Substitutions in a minibinder against a Glaciecola STAS domain

The target is a STAS domain-containing protein from Glaciecola.

Target sequence: MKPNPILKLPAELTISEVSEFKSEFIAYIDDNEEIILDGSEVNRIDTVGIQLLLSALMYVSKQKKSYIWHTPSSIIYQSVKQLGMKGFSF

Starting binder sequence: MKSMEELFKEAIEKVKDEELKKKLKEFADEYVKEVKKMIKENKVSEKTFKKVFSIQLDNAWNFKQLIDEEEFEMRKRLFRIALKEILEYVKSQ

This is the structural model for those sequences.
Amino acid sequence: MKPNPILKLPAELTISEVSEFKSEFIAYIDDNEEIILDGSEVNRIDTVGIQLLLSALMYVSKQKKSYIWHTPSSIIYQSVKQLGMKGFSF
Amino acid sequence: MKSMEELFKEAIEKVKDEELKKKLKEFADEYVKEVKKMIKENKVSEKTFKKVFSIQLDNAWNFKQLIDEEEFEMRKRLFRIALKEILEYVKSQ
């Protein structure tokens, strides 16, 4: 039995990165009952990256799963708050 | 290469909720008109824009979980806000 892996978000989650990271994110969500996120390295995210992140978190809820942040990202939190999005835990 | 309308229609047809699908079609019409205007005004490559647009639509696939108007309105705002970022990105290429 493997320990619950932690999904580390990339340092930059922007237009250039979202397609590849989406595949990794969805596979991780599909493979795990507990979703544990590490935002410690994130230093740049754009609106496309926020769109991916929020869509993935909604997908977790659709799968009847839960998520937690091992290490949250203040950059993500501030970006999501500035966009007025509610209902997500950071 | 498919048109932006065709790409949007294909993504929307994957949505099972008929009420959400109808709202998405209305948004798609408004959004594509706005995009075409901005592409012409800024003289950006439509081909390059459509590549990034396809990525955005792929993210929007999770719209099938939108069940209330507030969440739907927030997602529409994200599409429009990202449009300016995408245009700047394409222009810098």

Every structure and binding outcome described here was predicted by computation, and none was measured.

1. I81V, in the binder's helix 4, was predicted to be tolerated. Valine lay against target T47 and L83 just as isoleucine had, so the extra carbon seemed to contribute little. The starting design remained the incumbent.

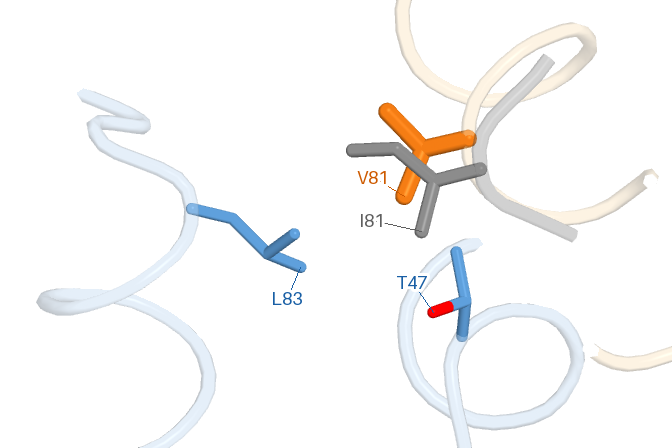
I81V beside target T47 and L83, with the old side chain gray, the new one orange and target residues blue. The close-ups each come from a single predicted structure, whose polar contacts are dashed; only those that persist from model to model count as bonds in the text.

2. Q56A, in helix 3, was predicted to impair binding and was set aside. The glutamine had only grazed target Q51, yet the mutant could not be placed reliably on the target. A long polar side chain may have been useful here, though so faint a contact did not explain the loss.

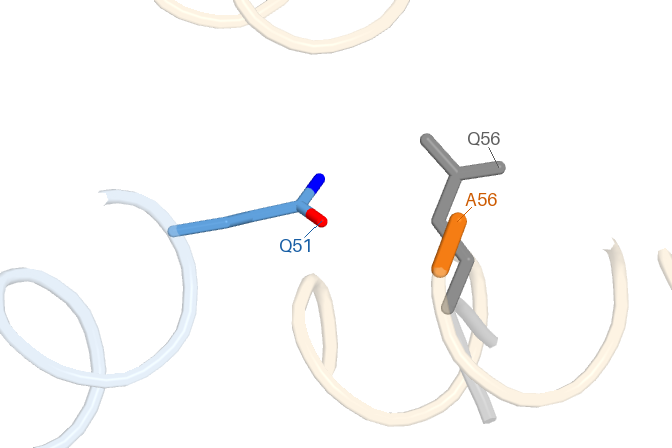
Q56A with target Q51.

3. Predicted affinity was lower with N59W in helix 3 and R77M in helix 4. Binder N59 had rested on target Q51 and L52, with a backbone hydrogen bond to target S55, while R77 had brushed target L83 and G84. No dependable complex emerged. Tryptophan may have been too bulky, but its effect could not be separated from that of R77M.

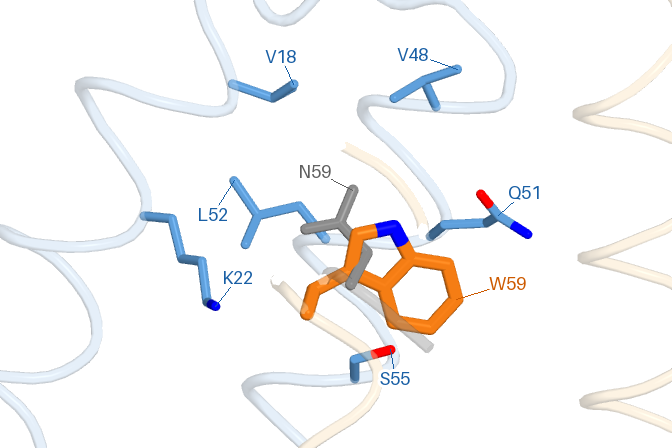
N59W among target V18, K22, V48, Q51, L52 and S55.

4. I81G left predicted affinity about the same, and the incumbent stayed. Glycine gave up the packing on target T47 and scarcely reached target L83. Elsewhere, binder N59 gained target V18 but lost its hydrogen bond, R77 gained target M85, and Q65 left target K62. These shifts may have offset the missing side chain.

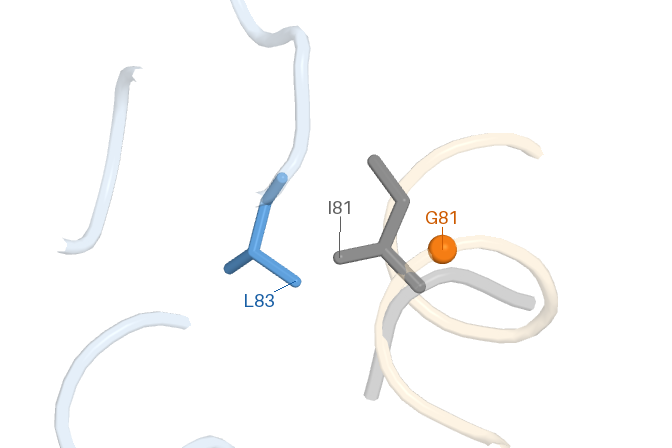
I81G near target L83, with the old binder laid onto the new pose.

5. Combining L66Q, in a loop, with L78K, in helix 4, was predicted to be damaging. Binder L66 had only skimmed target M58, whereas L78 had nestled against target Q51, L83 and M85. The mutant had no trustworthy binding mode. A charge on that largely nonpolar patch was a plausible cause, although neither substitution was tested alone.

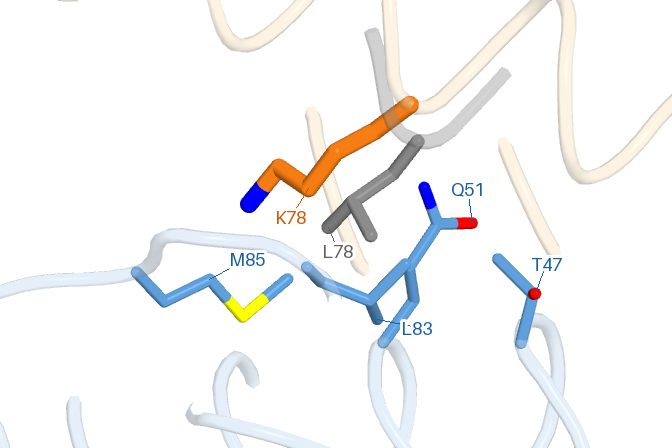
L78K with target T47, Q51, L83 and M85.

6. I55W, in helix 3, made no clear difference to predicted binding and was not adopted. Isoleucine had lightly touched target V18 and S19. Tryptophan leaned on target I15 instead, and binder N59 picked up target V18. There appeared to be room for a large ring, but no reward for it.

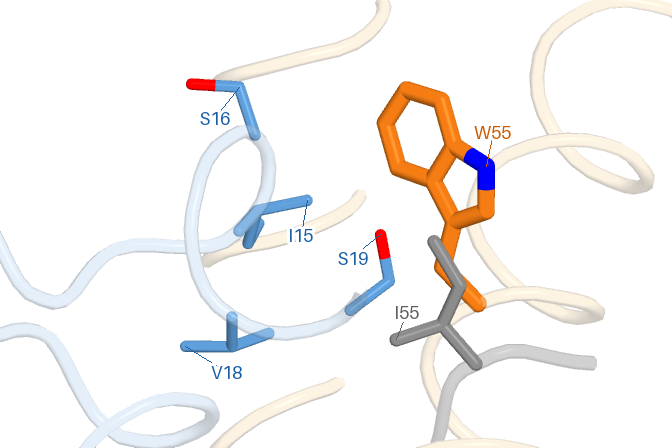
I55W near target I15, S16, V18 and S19.

7. F63E in helix 3 together with F79H in helix 4 brought a large predicted loss. Binder F63 had held no consistent target contact and F79 had just reached target Q51, so lost contacts hardly explained why the mutant found no reliable placement. Making both phenylalanines polar may have disturbed the binder's own packing.

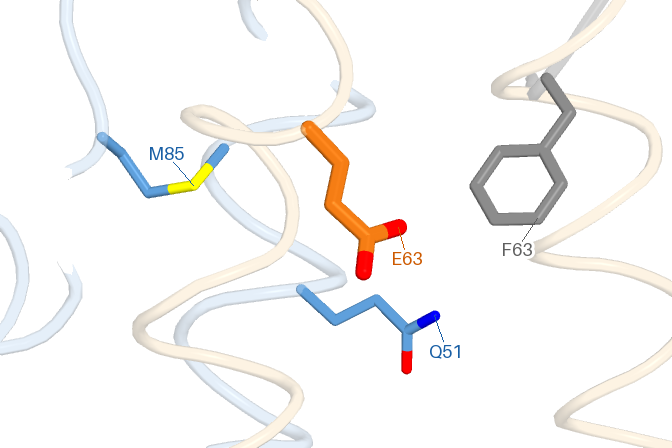
F63E with target Q51 and M85, the mutant laid onto the earlier design's pose.

8. N59I was predicted to strengthen binding. Isoleucine kept the asparagine's contacts with target Q51 and L52 and added target V18, while binder F63 also reached target L52. The hydrogen bond to target S55 survived, as a backbone bond can when a side chain changes. A hydrophobic residue probably suited the neighboring valine and leucine better than an amide did. This mutant became the incumbent.

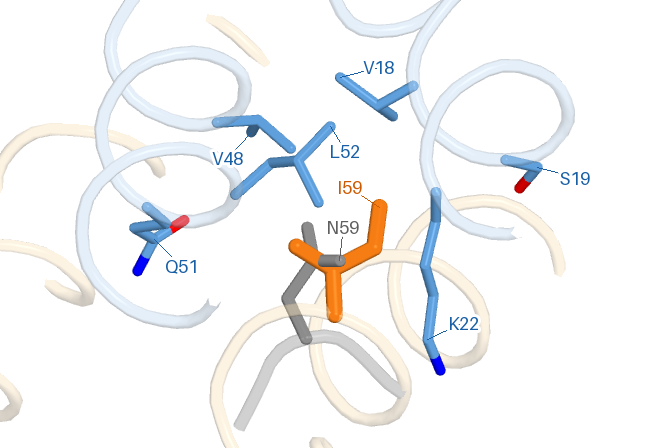
N59I among target V18, S19, K22, V48, Q51 and L52.

9. Predicted affinity was far lower with A82Y and Y89I, both in helix 4. Binder A82 had sat against target T47, and Y89 against target I15. The mutant yielded no credible complex. Crowding at 82, loss of the aromatic ring at 89, or both could have been responsible.

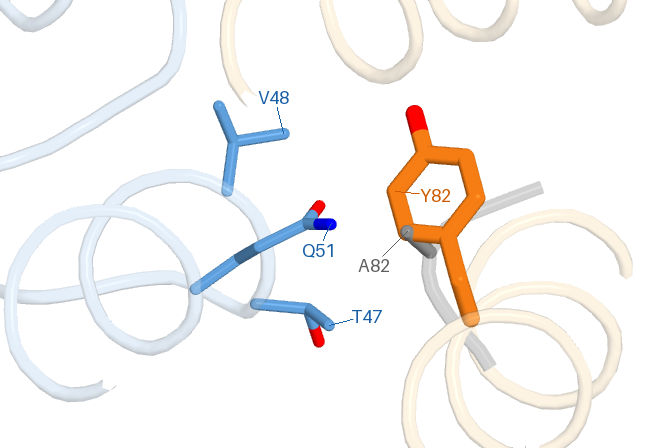
A82Y beside target T47, V48 and Q51.

10. K64I in helix 3 with I86L in helix 4 gave a large predicted gain. Binder K64 had lain on target Y59, whereas I64 made no lasting target contact. L86 covered target I15 and V48, as I86 had. The surrounding interface shifted: binder I55 gained target I15, I59 gained target V48, and W61 gained target K22, while F63 left target K22, I26 and L52.

Leucine's different branching may have reseated the helices, or removing the lysine may have eased repulsion from target K62, which it had approached in the starting design. Neither substitution could be credited alone. Both joined N59I in the new incumbent.

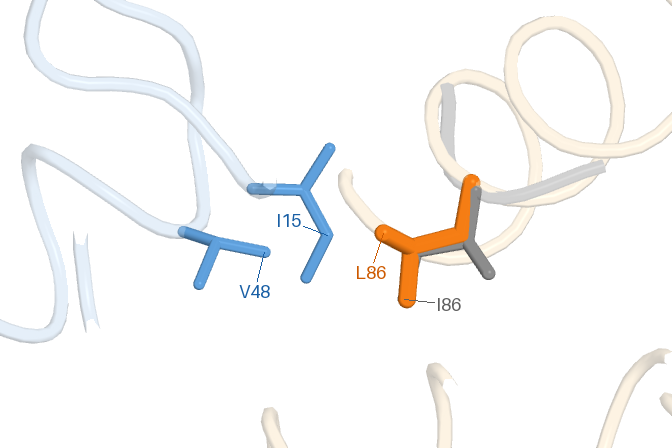
I86L against target I15 and V48.

11. A82V was predicted to weaken binding greatly. Alanine had packed only on target T47, and valine also reached target V48 and Q51. However, binder L86 lost target V48, and R75 moved from target L54 to M58. The branched side chain probably wedged helix 4 out of position, a reminder that added contacts need not mean a better fit.

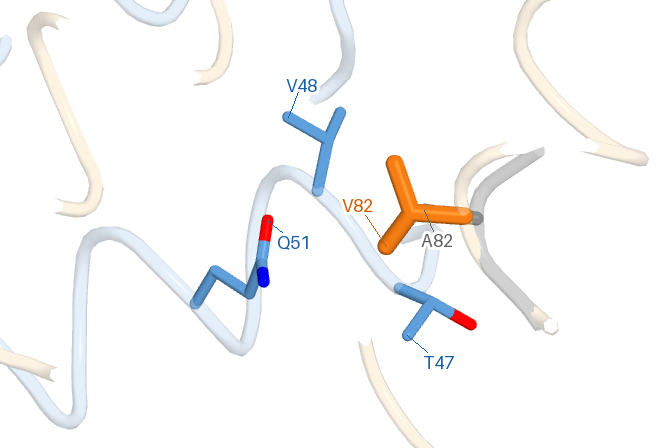
A82V against target T47, V48 and Q51.

12. For I81A, the prediction was weaker binding. Isoleucine had rested on target T47, while alanine only brushed target T47 and L83. Binder W61 lost target A56 and R75 lost target L54, although F63 gained target S55. Since valine and even glycine had been tolerated in the starting design, the value of this side chain may have depended on how the newer incumbent was seated.

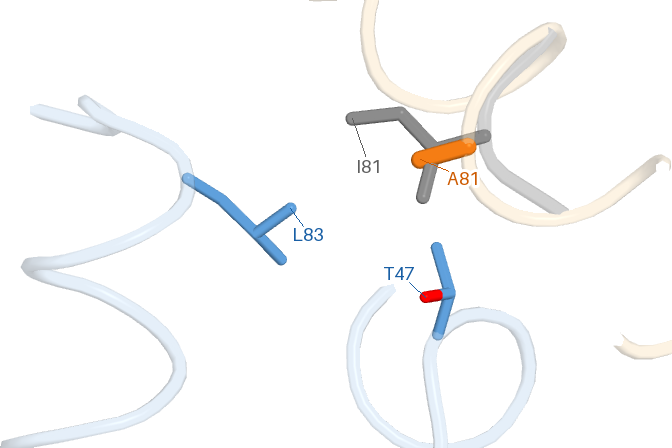
I81A near target T47 and L83.

13. I59K was predicted to be severely damaging. Isoleucine had spanned target V18, K22, V48, Q51 and L52. Lysine touched target V18, S19 and K22, abandoning the rest along with the backbone hydrogen bond to target S55. Binder W61 also came away from target K22, I26 and S55, and new contacts from A60 and F63 did not compensate. A positive charge probably suited neither the hydrophobic patch nor the nearby target lysine.

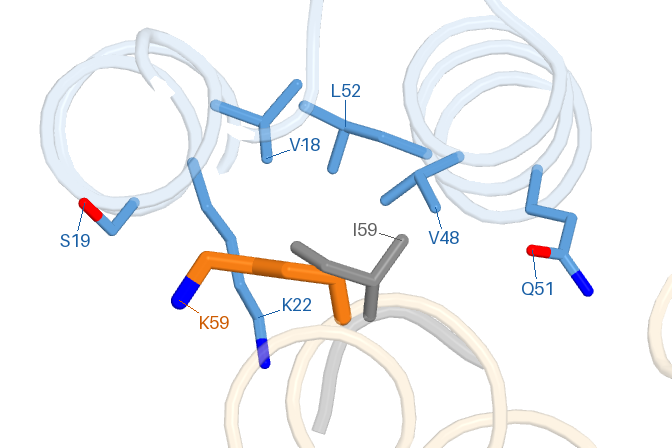
I59K among target V18, S19, K22, V48, Q51 and L52.

14. With I55L, predicted affinity fell sharply. Leucine kept the contact with target I15 and added target V18 and S19, but binder V52 lost target I15 and R75 lost target L54. Size alone was an unlikely reason, since tryptophan had been tolerated in the starting design. Leucine's shape may have disturbed the incumbent's fit, though the contacts did not explain so large a loss.

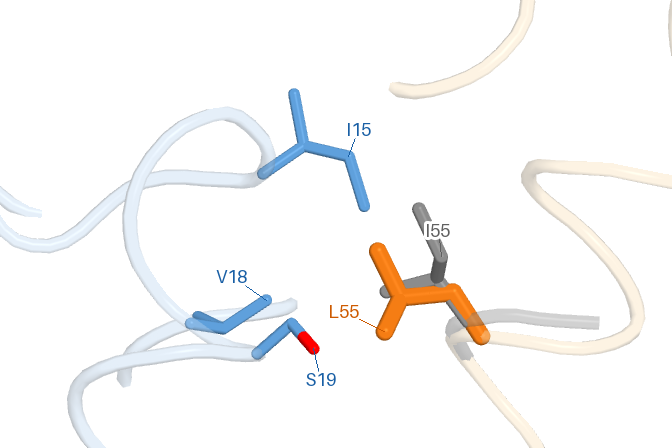
I55L against target I15, V18 and S19.

15. A82S was predicted to impair binding, though less than valine had. Serine made only glancing contact with target T47, V48 and Q51, replacing alanine's firm seat on target T47. In helix 3, binder Q56 lost its hydrogen bond to target Q51, W61 left target A56, and N62 left target M58. Even a small hydroxyl seemed to fit this close approach poorly.

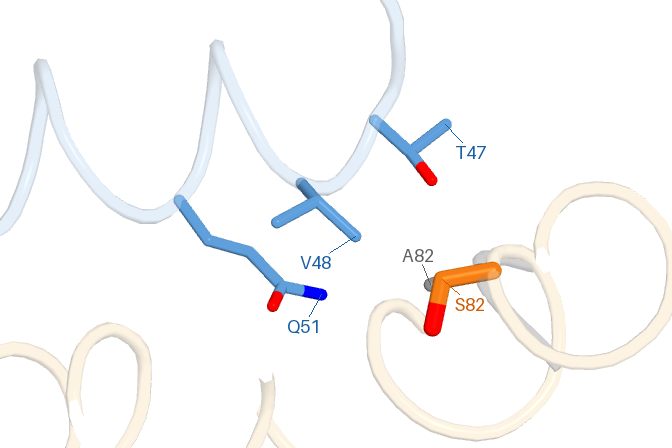
A82S near target T47, V48 and Q51.

16. D58K in helix 3, paired with L78F, produced a predicted loss. Binder D58 had formed a salt bridge and a backbone hydrogen bond with target K22, which the like-charged K58 hardly touched. F78 kept leucine's contacts with target T47, Q51, L83 and M85 and added target I50 and L54, but binder R75 lost target L54 and I81 lost target T47. The charge reversal was a likely cost, while the ring's own effect remained unresolved.

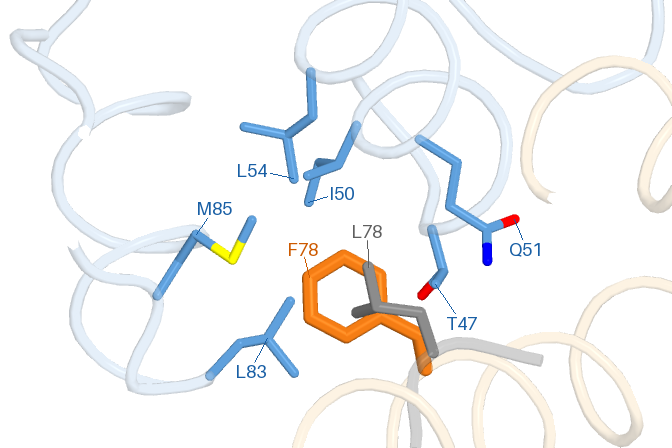
L78F among target T47, I50, Q51, L54, L83 and M85.

17. A82L was predicted to be strongly damaging. Alanine's contact with target T47 gave way to a complex too uncertain to interpret. Taken with valine and serine, this suggested that the space between the helix and the target held little more than a methyl group.

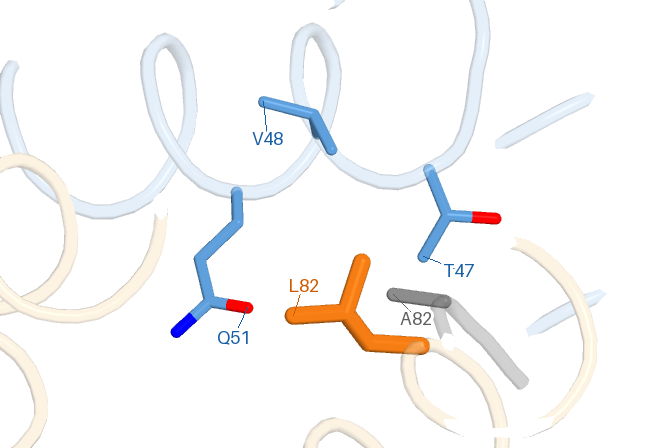
A82L beside target T47, V48 and Q51.

18. Predicted affinity was much lower with Q56N and D58E. Binder Q56 had hydrogen bonded to and packed on target Q51, whereas the shorter asparagine lay on target V48. E58 retained the salt bridge to target K22 but lost aspartate's packing and backbone hydrogen bond. Binder W61 also left target K22, I26 and S55, while F63 gained target S55. Side-chain length seemed to matter even with the chemistry conserved, though the blame could not be assigned to either position.

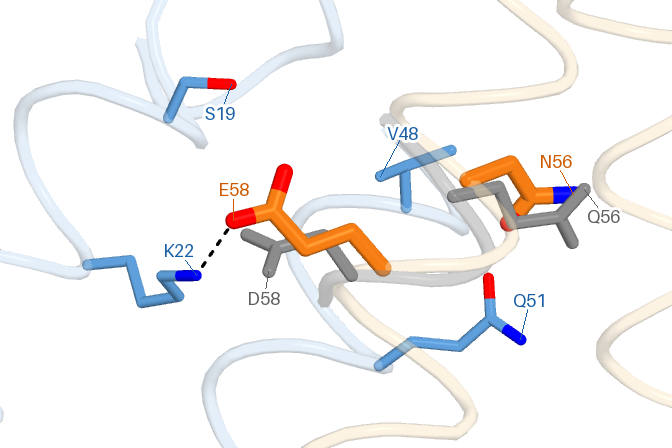
Q56N and D58E with target S19, K22, V48 and Q51.

The best design overall was mutant 10, carrying N59I, K64I and I86L. It had a confidently modelled interface and was predicted to bind far better than the starting design.

Final binder sequence: MKSMEELFKEAIEKVKDEELKKKLKEFADEYVKEVKKMIKENKVSEKTFKKVFSIQLDIAWNFIQLIDEEEFEMRKRLFRIALKELLEYVKSQ

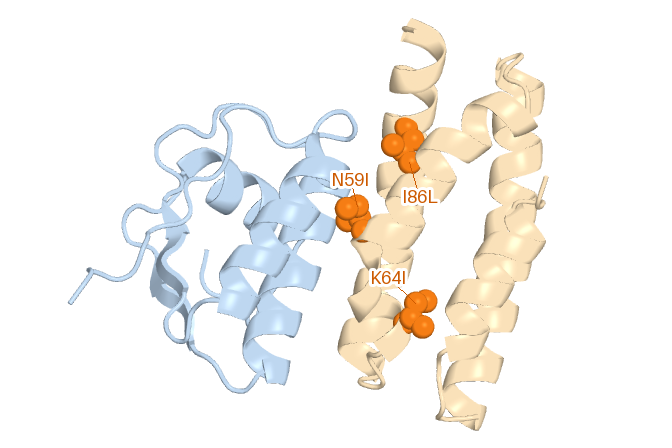
The whole final complex, with the target pale blue, the binder pale orange and side chains that differ from the start as orange spheres.

The predictions favored a closely fitted, mostly hydrophobic face built from binder helices 3 and 4. On helix 3, they favored isoleucine at 59, over target V18, V48 and L52, with W61 lying across target K22, I26, L52, S55 and A56. Binder V52, I55, L86 and Y89 gathered around target I15, and leucine at 86 was favored in combination with isoleucine at 64. On helix 4, M74 and L78 covered target M85, with L78 also reaching target L83. Target T47 was best met by alanine at 82 and, in the final design, isoleucine at 81.

Among polar residues, the predictions favored keeping aspartate at 58 opposite target K22 and glutamine at 56 opposite target Q51. Binder N62, R77, E85 and Y89 added hydrogen bonds to target S55, L83, T47 and S16, respectively, although none was tested alone.

The predictions argued against anything larger or more polar than alanine at 82, lysine at 59, and leucine at 55. On the weaker evidence of paired substitutions, they also disfavored lysine at 58 or 78 and polar replacements for binder F63 and F79. Extra contacts at a single position were a poor guide when they came at the expense of the fit elsewhere.